# Editing a nanobody against a bAvd-like domain

Target, a bacterial bAvd-like domain-containing protein: MAKEVDAITQIYDFVLWFIPKIDKFPRNRRFVLGDRIEVLTLEILELLIEAAYTRRKSTLLRTANLKLEKLRYLVRLAKDLQAINLKAYGHAAKLLDGAGRSIGGWLKYSENEKPQASV

Starting binder, a nanobody (VHH): QVQLQESGGGSVQAGGSLKLSCAASGRAISDYIVGWFRQAPGQDREFVATIIPGDIKLYADSVKGRFTISRDNAKNTGYLQMNSLKPEDTAVYYCAAGPKERVKSFLLYDYWGQGTQVTVSS

Predicted complex (target, then binder):
């Protein structure tokens, strides 16, 4: 419960905060890099919502972790290509690190509480 | 407090299409996060699709590319267009709604319809 809420909330807050920044990417970055970041972020959110409603969460959560790792690299690339500044990158990295800890904690907890969405 | 009523369920052959409706009353559907869930016999209720703030549409992997969630605020109704239906889509489908601020709560959906049966024959 609390761990699911933390992970979902943190990715949702990142969506709300970062997607408007993608709208401000230089045009030559928006339709390749910006689109990939947006899609990947939304896919992570979808996986977390789905995991909240299934007993067998571990595959979904591991997939979300892998996608989060890819997202970290793409956000860094956005900074390296000057689509976002260093301050925005620092904030993005902090949000994604928090989400990663929450997803990892959720995965560890769910593997210890098998088999279950509710008891 | 909003009340939700699903309609549009029924029996179809595999490959067919159905459009489910979720009529809201009591409050404007535009004030809510709208979602669709389904439950097959002997299975947990599973997420199908939702619209979150910013008109962002999210889908379960098993239905992406086949299902489309939408809403018509003027008619106070949510929709789920289901194409290329498979026998595995057979379930009771539930419309759900929660206040937009509830995305930050795990209980995103406070209000649920009674469900509509969808049966897909091979």
């Amino acid at each position: 419960m609390a761990k699911e809420v933390d992970a979902i909330t943190q990715i949702y807050d990142f969506v709300l905060w970062f997607i408007p920044k993608i709208d401000k990417f230089p045009r030559n970055r928006r339709f390749v890099l910006g689109d990939r970041i947006e899609v990947l972020t939304l896919e992570i959110l979808e996986l977390l919502i789905e995991a909240a409603y299934t007993r067998r969460k571990s595959t979904l959560l591991r997939t979300a972790n892998l996608k989060l790792e890819k997202l970290r690299y793409l956000v860094r690339l956005a900074k390296d290509l000057q689509a976002i500044n260093l301050k925005a990158y620092g904030h993005a990295a902090k949000l994604l690190d928090g989400a990663g800890r929450s997803i990892g904690g959720w995965l560890k907890y769910s593997e210890n509480e098998k088999p279950q969405a509710s008891v | 407090q909003v009340q939700l009523q699903e309609s549009g369920g029924g029996s179809v052959q595999a490959g067919g299409s159905l459009k489910l409706s979720c009529a809201a009353s009591g409050r404007a559907i535009s004030d809510y996060i709208v979602g669709w869930f389904r439950q097959a016999p002997g299975q947990d209720r599973e997420f199908v699709a939702t619209i979150i703030p910013g008109d962002i549409k999210l889908y379960a992997d098993s239905v992406k590319g086949r299902f489309t969630i939408s809403r018509d605020n003027a008619k106070n109704t949510g929709y789920l267009q289901m194409n290329s239906l498979k026998p595995e889509d057979t379930a009771v489908y539930y419309c759900a709604a929660g206040p937009k601020e509830r995305v930050k709560s795990f209980l995103l959906y406070d209000y649920w319809g009674q469900g509509t049966q969808v049966t897909v024959s091979s």

The structures here are modeled, so every effect on binding is a prediction rather than a measurement. Numbering runs sequentially along each chain, not by an antibody scheme.

The site spans two helical stretches of the target. One presents Val5, Ile8, Thr9 and Tyr12. The other presents hydrophobic Leu42, Leu45, Ile49 and Tyr53 beside acidic Glu46 and Glu50, then leads into a loop carrying Thr54 and Arg55.

At the start, the binder's CDR3 loop meets the first stretch, its framework meets the second and the adjoining loop, and CDR2 reaches both stretches. Each variant is made from, and compared with, the best design so far, called the template.

## CDR2 and the hydrophobic helix face

Leu58Pro ranks worse than the template. In CDR2, Leu58 lies against target Leu42, Leu45 and Glu46, whereas the proline variant has no reliable pose. Proline is shorter and constrains the backbone, and either property could disturb this fit.

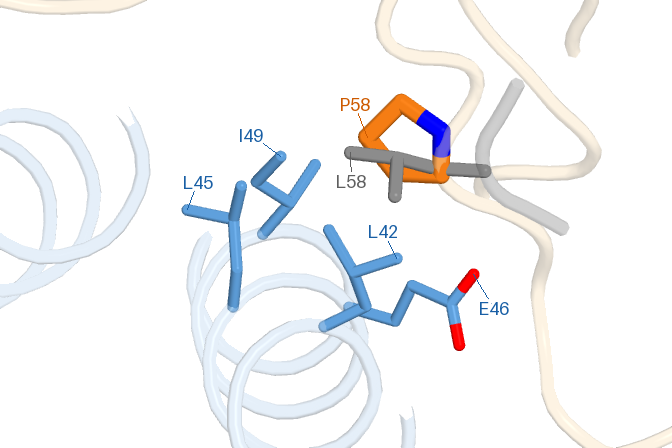
Leu58Pro beside target Leu42, Leu45, Glu46 and Ile49, with the old side chain gray, the new one orange and target residues blue. Throughout, dashed lines are the polar contacts of just the one model drawn; the text follows the consensus of the predictions, so the two can differ.

With Leu58Lys, predicted binding is much weaker. Lysine could in principle pair with target Glu46, but no dependable complex emerges. A likely cost is placing a charge where leucine covers target Leu42 and Leu45.

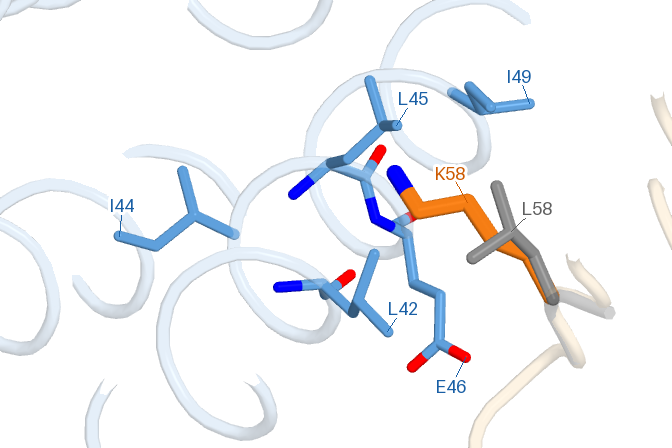
Leu58Lys laid onto the template's pose, near target Leu42, Leu45 and Glu46.

## CDR2 and CDR3 across both helices

Ile52Gln with Phe106Trp sends computed binding sharply down. In the template, binder Ile52 touches target Tyr12, and CDR3's Phe106 rests on target Met1 and Val5. The variant cannot be placed with confidence. Added polarity at 52 or added bulk at 106 could be responsible.

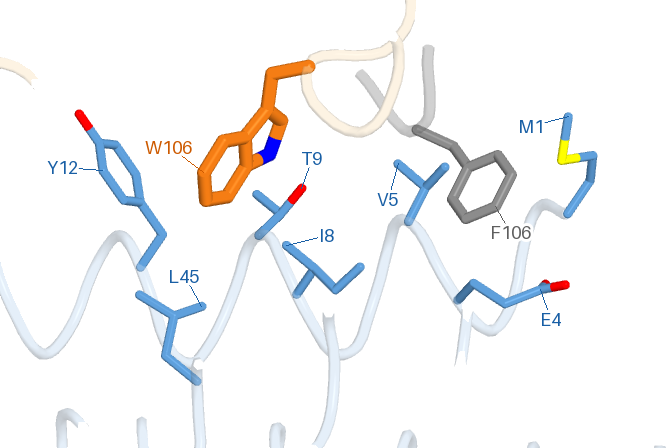
Phe106Trp overlaid on the template's pose, with target Met1, Val5, Ile8 and Tyr12.

Together, Leu58Phe and Leu107Lys rank far worse. One puts a rigid ring at the target's leucine patch, and the other charges a CDR3 position that touches target Met1. Both alter nonpolar contacts, but the uncertain pose leaves their effects unresolved.

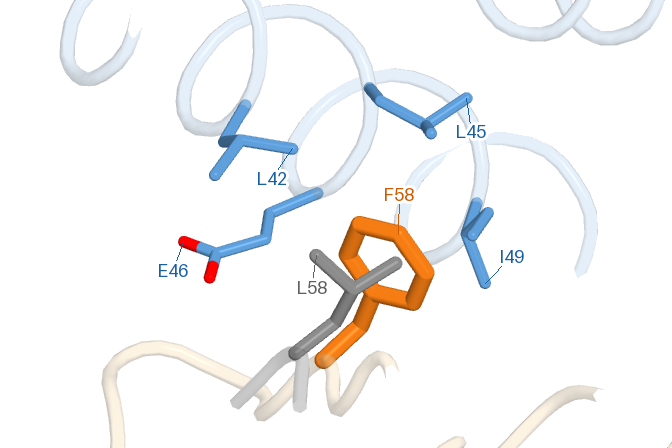
Leu58Phe among target Leu42, Leu45, Glu46 and Ile49.

Lys104Arg plus Phe106Glu is predicted to weaken binding greatly. Binder Lys104 leans on target Thr9 and forms a backbone hydrogen bond to it; the variant's contacts cannot be trusted. Arginine preserves the charge, so exchanging the ring at 106 for an acid is the more drastic chemistry, though neither edit is isolated.

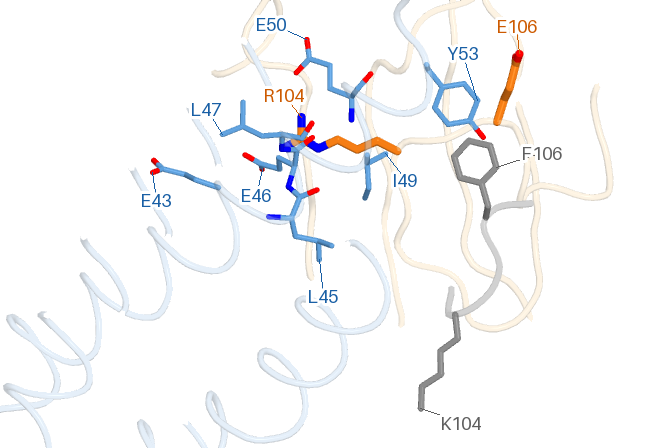
Lys104Arg and Phe106Glu laid onto the template's pose, with target Glu46, Ile49, Glu50 and Tyr53.

Pro53Ile with Leu58Tyr is expected to hurt considerably. Binder Pro53 sits against target Tyr12 and may also shape CDR2, while tyrosine at 58 brings a ring and a hydroxyl to the leucine patch. No convincing pose shows which matters more. The starting design remains the template.

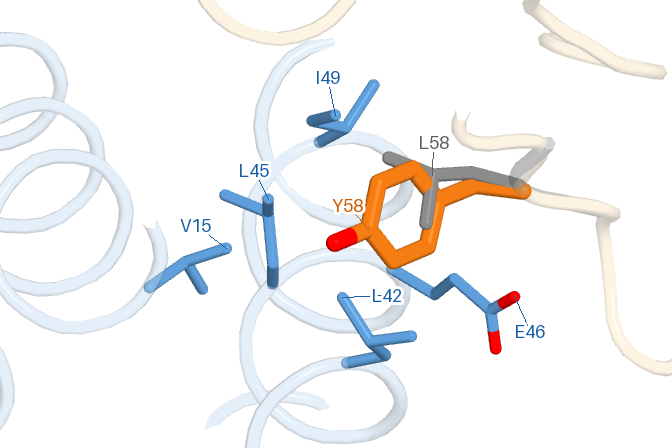
Leu58Tyr superimposed on the template's pose, near target Val15, Leu42, Leu45 and Glu46.

Tyr59Phe with Val103Gly ranks far better, and both edits enter the template. CDR2 position 59 keeps its backbone hydrogen bond to target Glu46, which needs no side-chain hydroxyl. In CDR3, Val103 touches target Tyr12, but its glycine replacement makes no lasting contact.

The rest of CDR3 now sits differently. Binder Phe106 meets target Tyr12, binder Leu107 meets target Ile8, and binder Tyr109 lies against target Tyr53. Glycine's small size and flexibility may let the loop settle this way, although the gain cannot be assigned to either edit alone.

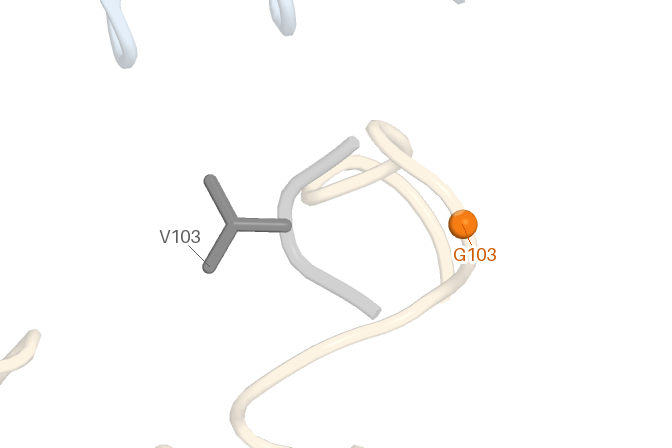
Val103Gly with the old binder laid onto the new pose and no target residue close enough to draw.

## CDR3 from target Ile8 to Tyr53

Computed binding goes down steeply with Lys104Thr and Leu107Asp. In this template, binder Lys104 only grazes target Val5, while binder Leu107 nestles against target Ile8. The variant has no trustworthy pose. An acid facing isoleucine is a plausible cost, but threonine could also alter the loop.

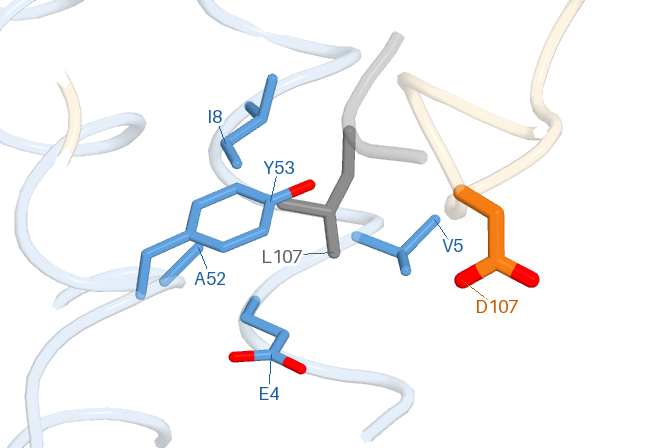
Leu107Asp laid onto the template's pose, near target Glu4, Val5 and Ile8.

For Phe106Asp with Tyr109Leu, predicted binding is far weaker. The pair removes the binder rings that meet target Tyr12 and Tyr53, and the binder's placement becomes uncertain. Those tyrosines may prefer broad aromatic partners to a small acid or a branched chain.

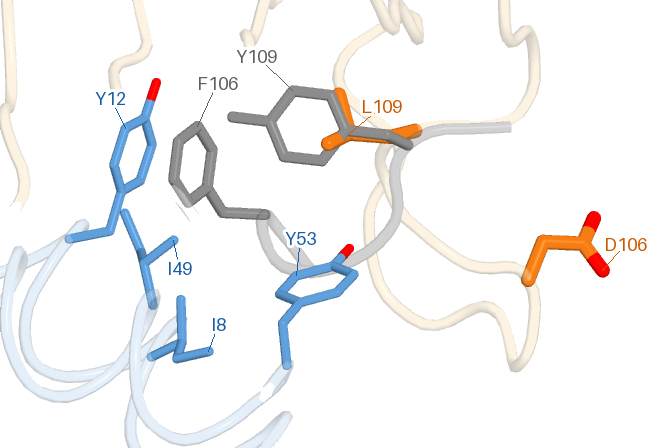
Phe106Asp and Tyr109Leu overlaid on the template's pose, with target Ile8, Tyr12, Ile49 and Tyr53.

## CDR2 and CDR3 around the target's leucines and tyrosines

Leu58Ala with Tyr109Gly ranks much worse. Alanine still reaches target Glu46 but loses target Leu42 and Leu45, and glycine gives up the contact with target Tyr53. Framework Asp44 also loses its hydrogen bonds to the target's Thr54 and Arg55 backbone. Binder Ile56 picks up target Val15, and binder Leu108 adds a backbone hydrogen bond to target Tyr53, but these apparently cannot replace the lost interactions.

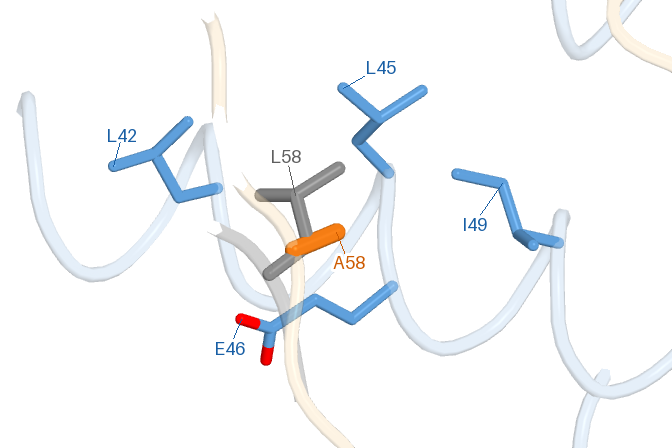
Leu58Ala facing target Leu42, Leu45, Glu46 and Ile49.

Ile52Trp is predicted to weaken binding. Isoleucine touches only target Tyr12, whereas tryptophan also reaches target Ile8, Leu45 and Ile49. Binder Leu58 gains target Ile49 too, but binder Ile56 leaves target Leu42 and framework Asp44 loses its packing with target Thr54. The large ring may disturb the surrounding fit: a side chain can touch more of the target without improving the design.

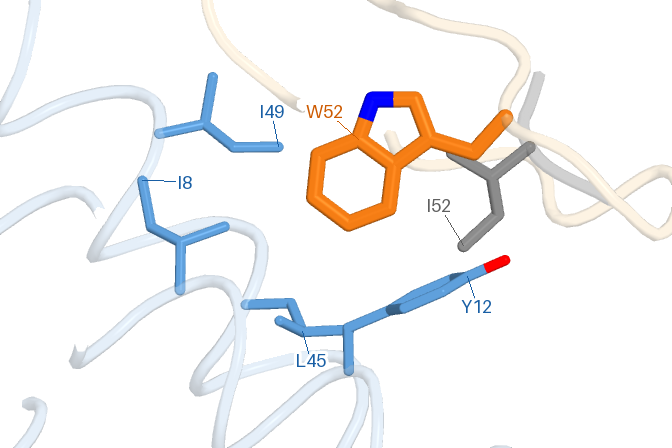
Ile52Trp among target Ile8, Tyr12, Leu45 and Ile49.

With Ile52Tyr and Phe106Arg, computed binding goes down. The new tyrosine stays on target Tyr12, but arginine leaves that ring to touch target Ala2 and form a salt bridge with target Asp6. Binder Leu108 gains target Ile8 and Ile49, while binder Pro53 loses target Tyr12 and framework Asp44 loses target Thr54. The salt bridge may be poor compensation for reduced cover of the target's tyrosine.

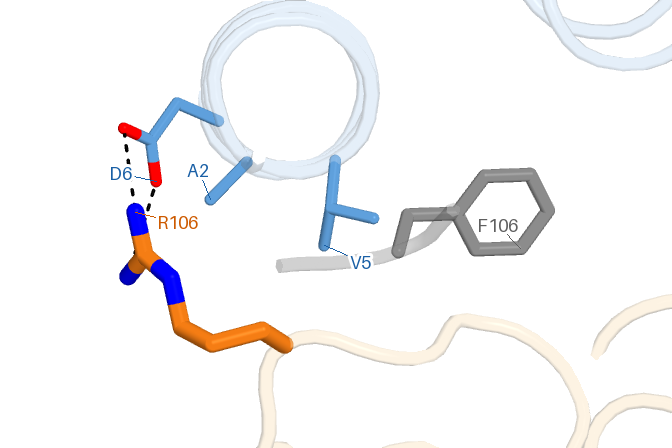
Phe106Arg with the old binder laid onto the new pose, beside target Ala2, Val5 and Asp6.

Pairing Leu58Tyr with Phe106Leu is expected to hurt substantially. A ring replaces the branched chain at the target's leucine patch, and a branched chain replaces the ring at target Tyr12. No reliable pose results. Both side chains remain largely hydrophobic, which suggests that shape also matters at one or both positions.

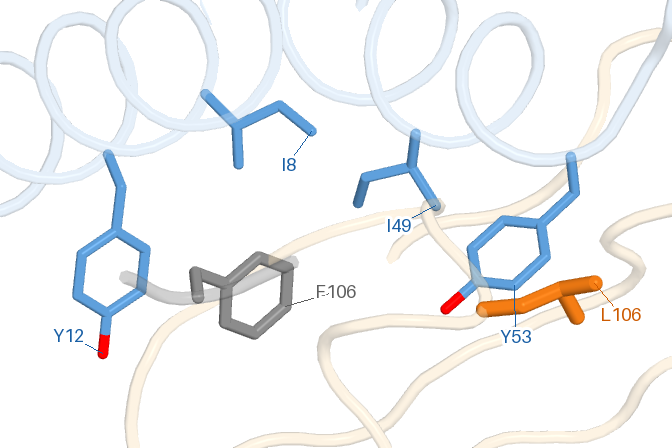
Phe106Leu superimposed on the template's pose, with target Ile8, Tyr12, Ile49 and Tyr53.

Leu58Lys, now on the template carrying Phe59 and Gly103, ranks far worse. Leucine still covers target Leu42, Leu45 and Glu46 in this template, and lysine again leaves the pose unresolved. The rearranged CDR3 does not seem to make a charge here any more acceptable.

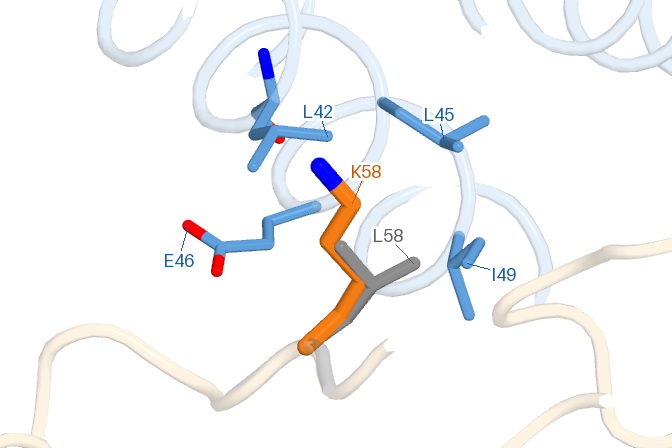
Leu58Lys laid onto the template's pose, beside target Leu42, Leu45, Glu46 and Ile49.

## Along the helix from target Tyr53 to Glu46

Tyr109Phe is predicted to strengthen binding, and it joins the template. The ring stays against target Tyr53, and the position gains a backbone hydrogen bond to that residue. Elsewhere, binder Pro53 gains a backbone hydrogen bond to target Tyr12, binder Phe106 reaches target Thr9, and binder Leu108 reaches target Ile8. Framework Asp44 loses its hydrogen bond to target Thr54. Removing the hydroxyl while keeping the ring may let CDR3 seat more closely.

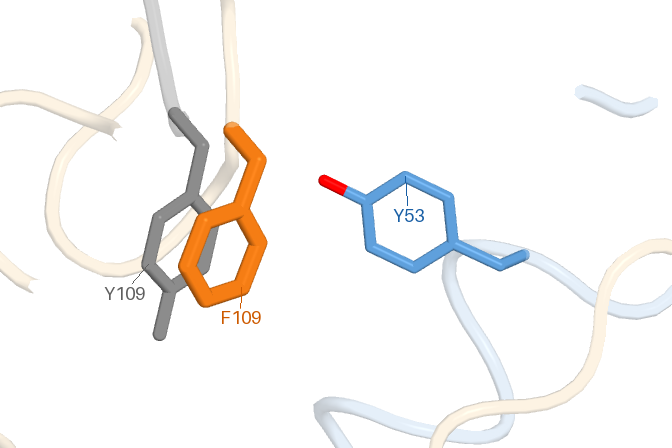
Tyr109Phe next to target Tyr53.

Thr50Trp makes predicted binding much weaker. In CDR2, threonine only brushes target Ile49, while tryptophan rests firmly against it. However, the backbone hydrogen bonds from binder Pro53 and Phe109 disappear, as does binder Leu108's contact with target Ile8. The bulky ring probably holds neighboring parts of the interface apart.

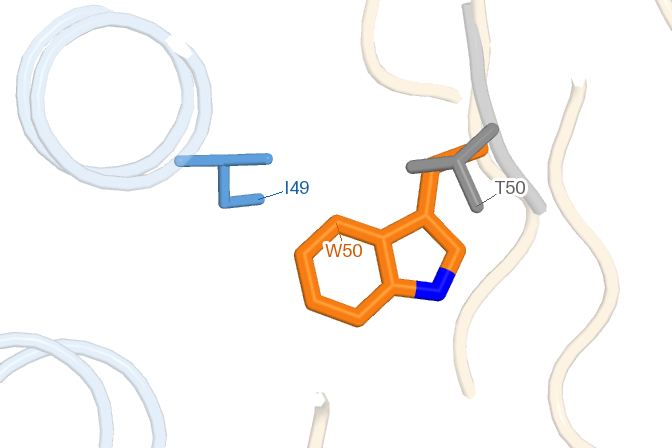
Thr50Trp beside target Ile49.

Phe59Leu ranks worse. The backbone hydrogen bond to target Glu46 survives, so the direct contact does not explain the result. Binder Asp61 moves near that same acidic residue and framework Asp44 loses target Thr54, although the binder's own Glu46 moves away from the like charge of target Glu50. A ring at 59 may help position the neighboring residues.

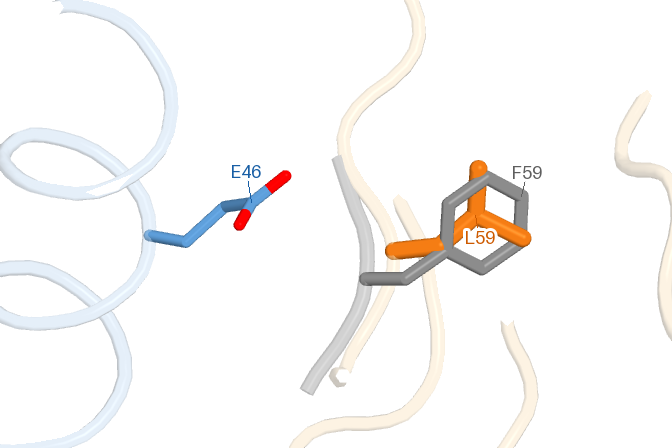
Phe59Leu near target Glu46.

## The whole interface

The best design carries Tyr59Phe, Val103Gly and Tyr109Phe. It ranks far better than the start, and its interface is predicted with confidence.

Final sequence: QVQLQESGGGSVQAGGSLKLSCAASGRAISDYIVGWFRQAPGQDREFVATIIPGDIKLFADSVKGRFTISRDNAKNTGYLQMNSLKPEDTAVYYCAAGPKERGKSFLLFDYWGQGTQVTVSS

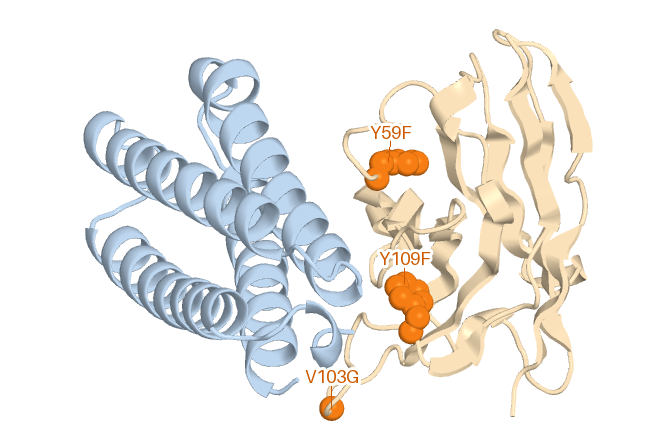
The final complex, with the target pale blue, the binder pale orange and side chains that differ from the start as orange spheres.

The predictions favor a closely fitted hydrophobic surface across both target helices. In CDR2, that means leucine at 58 against target Leu42, Leu45 and Glu46, supported by binder Ile56, with binder Ile52 and Pro53 at target Tyr12. Every variant that replaces Leu58 ranks worse, though only proline and lysine are tested alone.

In CDR3, they favor phenylalanine at 106 for target Thr9 and Tyr12, leucines at 107 and 108 around target Ile8, and phenylalanine at 109 for target Tyr53. Evidence for 106 and 107 comes from paired edits, and for 108 from contacts alone. Binder Gly103 and Phe59 are favored as a pair.

The unedited framework completes the modeled interface. Its Phe37 and Trp112 meet target Tyr53, and its Phe47 covers target Ile49 and Glu50. Salt bridges join binder Asp44 to target Arg55 and binder Lys64 to target Glu46.

The predictions argue against charges at binder positions 58, 106 and 107, tryptophan at 50 or 52, and removing the rings at 59, 106 or 109. They favor a new contact when the surrounding fit is largely preserved.